User: How can a nanobody grip a surface where hydrophobic side chains lie among charged ones and exposed backbone? My target is an archaeal M67 family peptidase.

Target: MRVSGKLVKKMVEHAREKAEEEEVCGIILGKNNRALMVMRATNTSENPEYIYSMSARDIIRASDTAEELGYEVIGFYHSHPCGSPVPSGIDVARATWDGAYYIILNLKGNIKAWRWQENKKRFSEEKLIIE

Starting nanobody: QVQLVESGGGLVQAGGSLRLSCAASGALLSRLLATWFRQAPGKEREFVAAVFGGTGSTTYLPSVKGRFTISRDNAKNTVYLQMSSLKPEDTAVYYCGGISQSRSGAFVIKRYWGQGTQVTVSS

Predicted complex (target, then binder):
Amino acid sequence: MRVSGKLVKKMVEHAREKAEEEEVCGIILGKNNRALMVMRATNTSENPEYIYSMSARDIIRASDTAEELGYEVIGFYHSHPCGSPVPSGIDVARATWDGAYYIILNLKGNIKAWRWQENKKRFSEEKLIIE
Amino acid sequence: QVQLVESGGGLVQAGGSLRLSCAASGALLSRLLATWFRQAPGKEREFVAAVFGGTGSTTYLPSVKGRFTISRDNAKNTVYLQMSSLKPEDTAVYYCGGISQSRSGAFVIKRYWGQGTQVTVSS
Repeated sequence: MRVSGKLVKKMVEHAREKAEEEEVCGIILGKNNRALMVMRATNTSENPEYIYSMSARDIIRASDTAEELGYEVIGFYHSHPCGSPVPSGIDVARATWDGAYYIILNLKGNIKAWRWQENKKRFSEEKLIIE
Repeated sequence: QVQLVESGGGLVQAGGSLRLSCAASGALLSRLLATWFRQAPGKEREFVAAVFGGTGSTTYLPSVKGRFTISRDNAKNTVYLQMSSLKPEDTAVYYCGGISQSRSGAFVIKRYWGQGTQVTVSS
């Protein structure tokens, strides 16, 4: 997956606004394996310290924006404020979007990309190219 | 291909009730974000309600919360909008919508729309 340093900075800034209190989440727009835009989403989870959940309205808004710009929704990002940029057991249990890019980051700016494999019920690490 | 077909629209008096149905084909509702939108004459299309396929979580436009209920029947692959306490301002074409991933091998989210069904609420 290819992502600009500017977009990485936007995701890290989003995560740092909630610090250690909440996981943040958002939606990645782009083409193929190239991220072109990120959109913040509201974490609607009842347990936002451990789990993220996106509202239907944020997903709809991102889908509409992608269509307007000639982009696609290609993936999602979320933060692990006190952890590593590795999928948790909860991330595995809740993943639903087969083949989507998942960017996981922490407050130190450590960042990794993953792909969800629905048929294997696991994440595979994806090479992240910051350009 | 995903197809969405709405039914159940019509003319109803204020205070009345209607149930809209949306039959899906080409995809399972358990794997979609199913939505209802509406568009009144001269207005932009407006979000009404959504239900997540996996969790069953629902979200509503504030002005319809408590009056409208979105639900689904996975056995019939159908999503419903139960509308109660209808008001003249609820008059619109109601569209069933869906968001699912493409099956083309690359991850792509697709939006789907039905043709719409007219709801007219008379005073």

Advisor: It has to cover the greasy patches while giving nearby polar groups a partner or leaving them in water. At the start, binder Leu33, Phe47, Phe52 and Ile99 cover a target helix bearing Ala56, Ile59 and Ile60. CDR3 also reaches target Val73, Ile74 and Trp97, and the acidic Asp64 and Asp98.

Every structure and change in binding here is computed, not measured. Numbering runs sequentially along each chain, without an antibody scheme, and all mutations are in the binder.

User: Assess whether Gln101Asn + Arg111Phe damages binding to the target.

Advisor: It does; predicted binding suffers. In CDR3, Gln101 hydrogen-bonds to the target's Asp98 backbone, and Arg111 forms a salt bridge with target Asp64. A shorter amide and a lost charge could break both links, but the mutant has no reliable pose to confirm this.

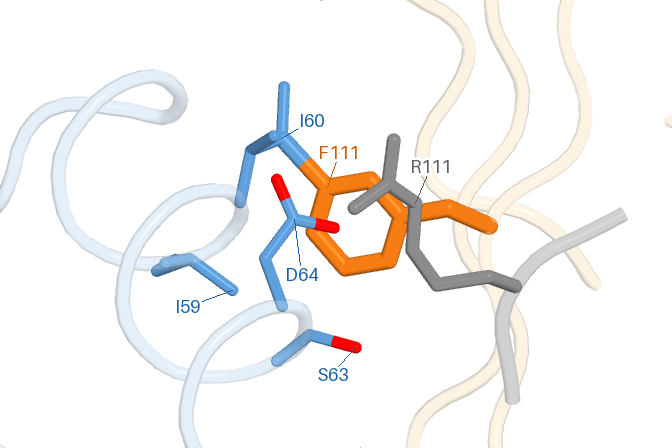
Arg111Phe near target Ser63 and Asp64, with the old side chain gray, the new one orange and target residues blue. Only one of the repeated predictions is pictured each time, with dashes for its possible hydrogen bonds; only those that persist from model to model count as bonds in the text.

User: What would you expect from Ile99His + Arg111Tyr?

Advisor: Expect weaker binding, likely. CDR3's Ile99 rests on target Ile59 and Ile60, which may suit polar histidine poorly, and tyrosine cannot keep the salt bridge. The new contacts are uncertain.

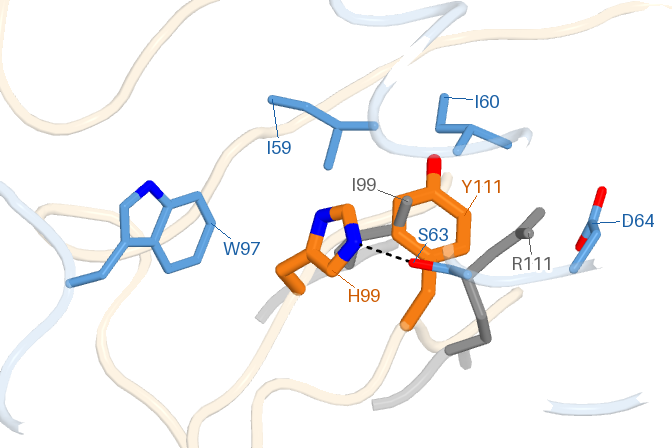
Ile99His + Arg111Tyr near target Ile59, Ile60 and Asp64.

User: Should Ile109Leu go into the affinity-maturation round?

Advisor: Yes; it is predicted to boost binding, and this mutant becomes the parent sequence. Both side chains at this CDR3 position contact target Val73 and Trp97, while binder Arg111 loses its packing against target Ser63. Leucine's shape may fit better, though the contacts alone don't explain the gain.

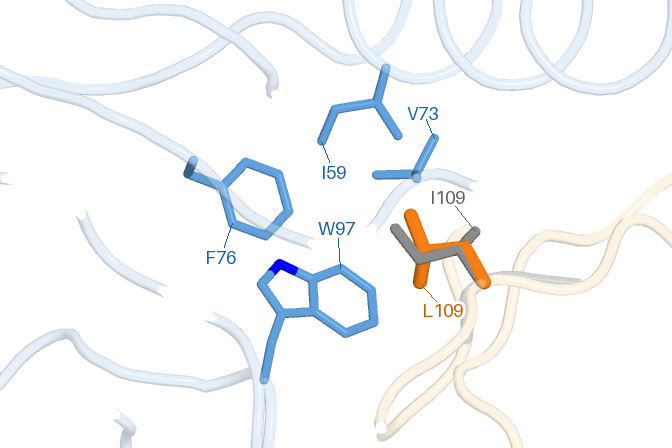
Ile109Leu beside target Val73, Phe76 and Trp97.

User: Evaluate Arg31Ser + Leu33Arg + Phe107His: better binder, worse binder, or equivalent?

Advisor: A far worse binder, by prediction. In CDR1, Arg31 only grazes target Trp97, but Leu33 lies against target Ala56 and Ile59. CDR3's Phe107 covers target Ile74, Trp97, Gly99 and Ala100. Adding charge and polarity to these patches is plausibly costly, although no dependable pose emerges.

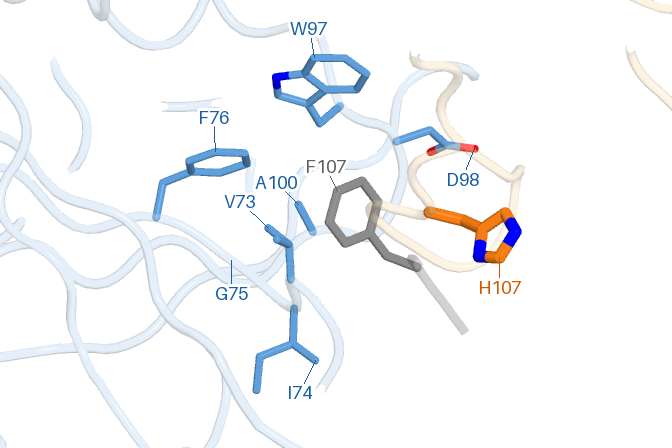
Phe107His laid onto the parent's pose, near target Ile74, Trp97 and Ala100.

User: Assess whether Arg31Lys + Val108Gly damages binding.

Advisor: It doesn't; modelled binding is stable, and the parent stays. Lysine brushes target Trp97 as arginine does. Glycine gives up CDR3 packing against target Glu72, perhaps offset by a new backbone hydrogen bond between binder Leu109 and target Val73.

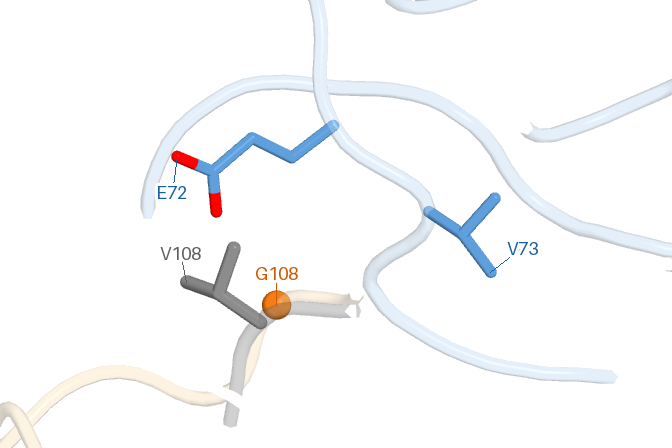
Val108Gly beside target Glu72 and Val73.

User: What would you expect if Gly54Ile were applied?

Advisor: Expect roughly unchanged binding, so it isn't kept. This CDR2 glycine has no lasting contact, and isoleucine only skims target Thr96, probably burying little surface.

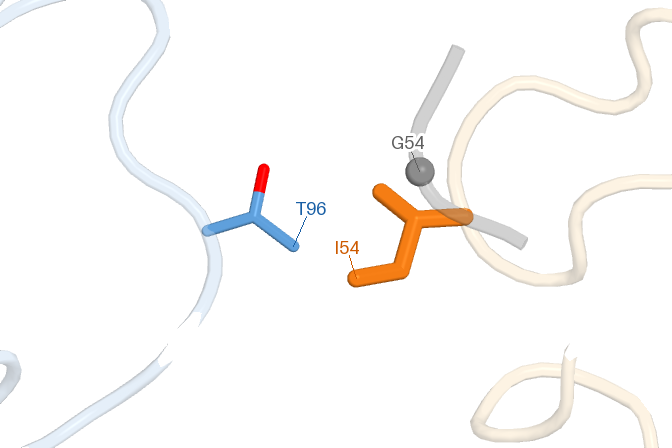
Gly54Ile near target Thr96.

User: Should Gln101Ser go into the maturation round?

Advisor: Optional; predicted binding seems unaffected, and the parent stands. Serine loses glutamine's packing against target Trp97 and Asp98 and its hydrogen bond. New contacts may compensate: binder Arg31 pairs with target Glu118, and binder Phe107 meets target Val73.

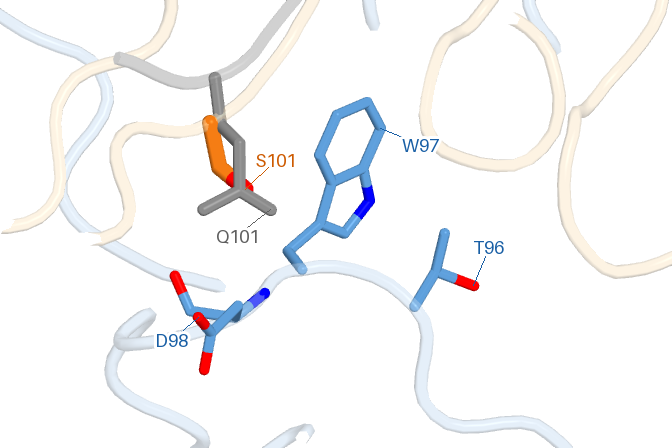
Gln101Ser beside target Trp97 and Asp98.

User: Evaluate Arg31Lys alone: better, worse, or equivalent?

Advisor: Equivalent in the model, leaving the parent as it is. Both residues are positive, and neither does more than graze target Trp97.

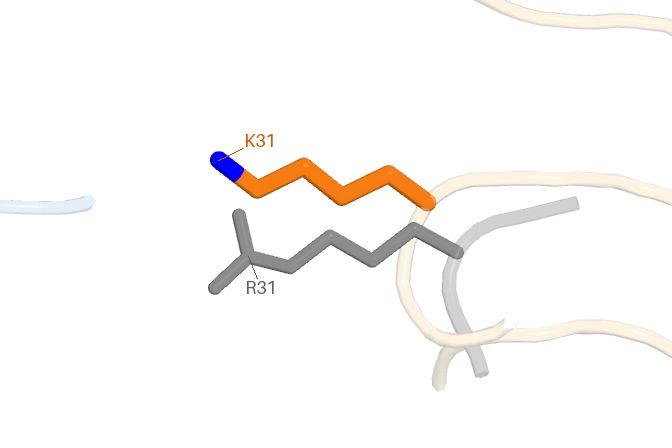
Arg31Lys, with no target residue close enough to draw.

User: Assess whether Phe107Ile + Val108Ile damages binding.

Advisor: It does; predicted binding suffers badly. The parent's flat ring spans target Ile74 and Trp97, while its valine meets target Glu72. Two branched isoleucines may fit there poorly, but without a trustworthy pose or single mutants, neither can be blamed alone.

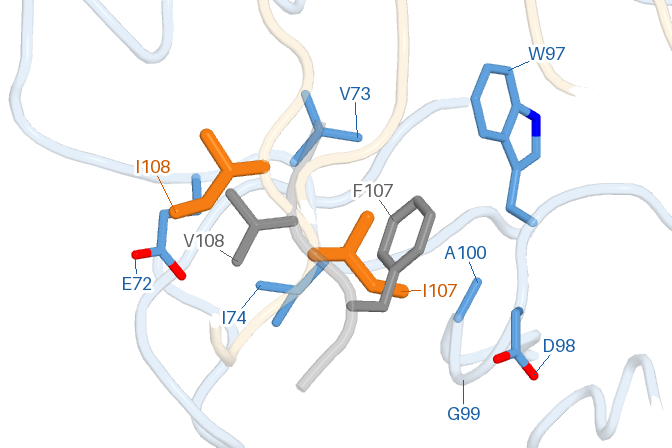
Phe107Ile + Val108Ile near target Glu72, Ile74 and Trp97.

User: What would you expect from Ala50Val + Thr59Asn + Leu109Ile?

Advisor: Expect weaker binding, likely. In CDR2, Val50 packs more closely against target Ala56, but Asn59 loses threonine's contact with target Arg57. Binder Ile109 still meets target Val73 and Trp97, yet undoing the earlier favorable mutation probably contributes.

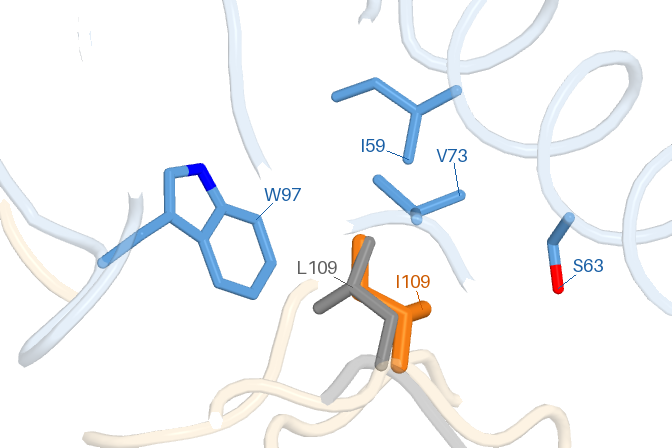
Leu109Ile beside target Val73 and Trp97.

User: Should Arg31Lys + Gln101Ser + Phe107Gly go into the maturation round?

Advisor: Yes; the trio seems to boost modelled binding and becomes the parent sequence. The ring's packing is gone, but Gly107's backbone hydrogen-bonds to target Glu72, and binder Val108 trades its Glu72 contact for backbone pairing with target Val73. Binder Ser101 bonds to target Asp98's backbone, binder Arg103 pairs with that residue's charge, and Lys31 grazes target Glu118. Glycine may let CDR3 settle along the target strand, though it is never tested alone.

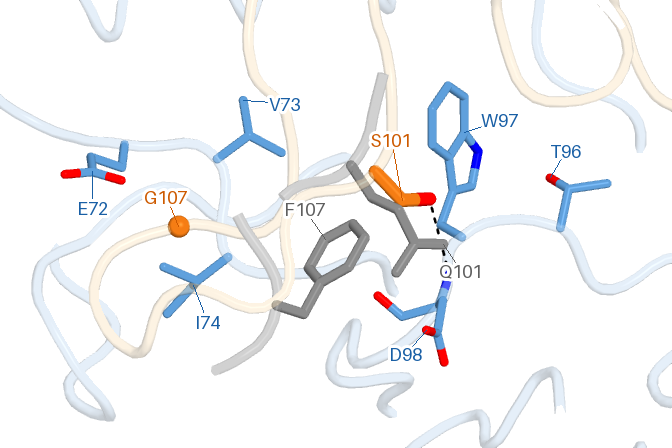
Phe107Gly + Gln101Ser near target Glu72, Val73 and Asp98, with the old binder laid onto the new pose.

User: Evaluate Ser100Ala + Val108Gly: better, worse, or equivalent?

Advisor: A better binder, as computed, and the new parent. CDR3 position 100 only brushes target Trp97 either way. Gly108 surrenders packing against target Ile74 and Ala100, and the backbone bond to target Val73 passes to binder Leu109. Binder Ile99 also gains contact with target Ile59. The loop may be seating better through either mutation or both.

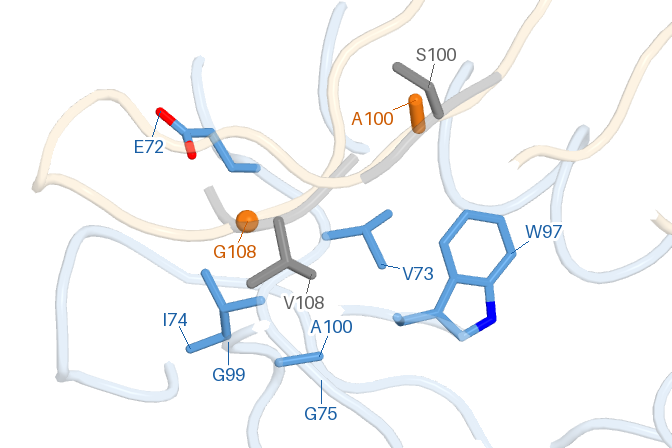
Ser100Ala + Val108Gly near target Val73, Ile74 and Trp97.

User: Assess whether Thr59Gln damages binding.

Advisor: It does; predicted binding suffers. Threonine now lightly touches target Ala56 and Arg57, whereas glutamine bonds to the backbone of target Met54 and Ala56 and adds packing. These contacts don't explain the loss; ordering and desolvating a long amide may cost more than it returns.

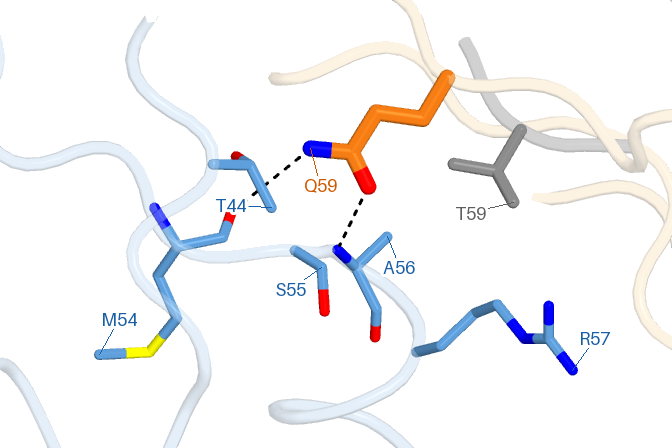
Thr59Gln near target Met54, Ala56 and Arg57.

User: What would you expect from Ala50Thr + Ile99Phe + Arg111Tyr?

Advisor: Expect much weaker binding. Thr50 presses on target Ala56, Phe99 leaves target Ile60 and Trp97 for Ser63, and Tyr111 meets target Ile60 instead of pairing with Asp64. The pose shifts, and binder Ser101 loses its hydrogen bond. The rings may be too bulky for this helix face.

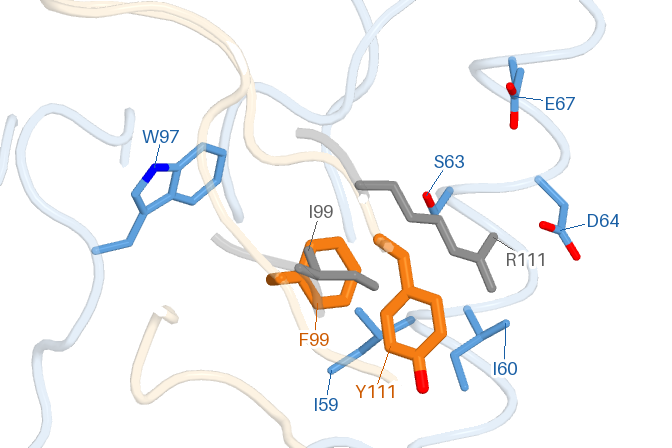
Ile99Phe + Arg111Tyr near target Ile60, Ser63 and Asp64.

User: Should Gly54Ile go into the round on the current parent?

Advisor: Yes; here it is predicted to boost binding, and it is carried forward. Glycine skims target Thr96, while isoleucine skims target Ala93 and Arg94. Binder Lys31 gains a bond to target Ala95's backbone and binder Leu33 reaches target Ile60, though binder Phe52 leaves target Ser55 and Ala56. Since this mutation is neutral on the earlier parent, its benefit probably depends on the intervening changes.

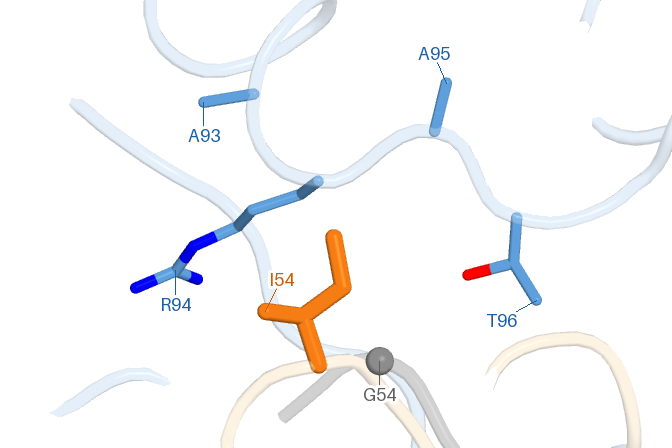
Gly54Ile near target Ala93, Arg94 and Thr96.

User: Evaluate Leu28Pro + Phe52Met + Ser57Val + Gly107Phe: better, worse, or equivalent?

Advisor: A better binder, by prediction, and all four are kept. CDR1's Pro28 and CDR2's Val57, like their predecessors, make no persistent contact. Met52 keeps target Ile59 and exchanges Thr96 and Trp97 for Ala56. Restored Phe107 covers target Ile74, Gly99 and Ala100, which glycine only grazes. The remodelled loop may now accommodate both ring and backbone pairing, but the credit cannot be divided.

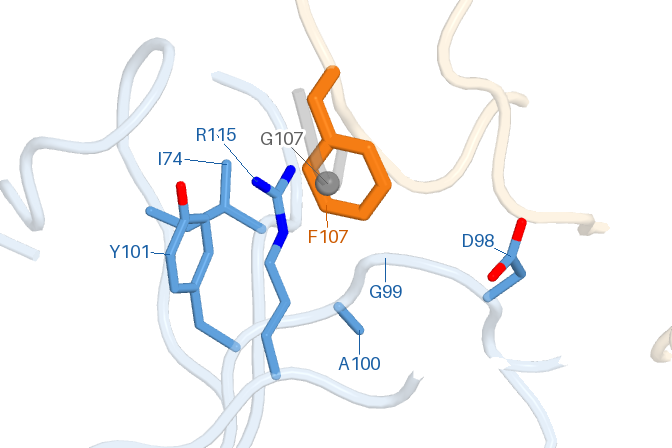
Gly107Phe beside target Ile74, Gly99 and Ala100.

User: Which design is best overall, and what does this target want?

Advisor: That last mutant has a confidently modelled interface and is predicted to bind far better than the start.

Final nanobody: QVQLVESGGGLVQAGGSLRLSCAASGAPLSKLLATWFRQAPGKEREFVAAVMGITGVTTYLPSVKGRFTISRDNAKNTVYLQMSSLKPEDTAVYYCGGIASSRSGAFGLKRYWGQGTQVTVSS

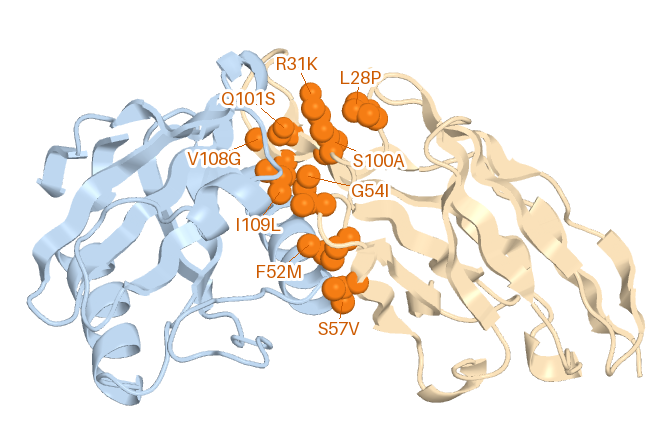
The whole final complex, with the target pale blue, the binder pale orange and side chains that differ from the start as orange spheres.

The predictions favor hydrophobic cover for the target's Ala56, Ile59 and Ile60, supplied by binder Leu33, Met52, Ile99 and framework Phe37 and Phe47. They favor binder Leu109 over isoleucine against target Val73 and Trp97, with backbone pairing to Val73. In this setting, binder Gly108 suits the loop, Phe107 covers target Ile74, and Ile54 rests on target Arg94 and Thr96.

Around that core, binder Ser101 bonds to target Asp98's backbone, and positive binder residues Lys31, Arg103, Lys110 and Arg111 pair with target Glu118, Asp98, Glu72 and Asp64, respectively.

The predictions argue against glutamine in place of binder Thr59. More tentatively, because these appear only in combinations, they disfavor arginine at binder position 33, rings at 99, histidine or isoleucine at 107, and trading Arg111's charge for an aromatic side chain.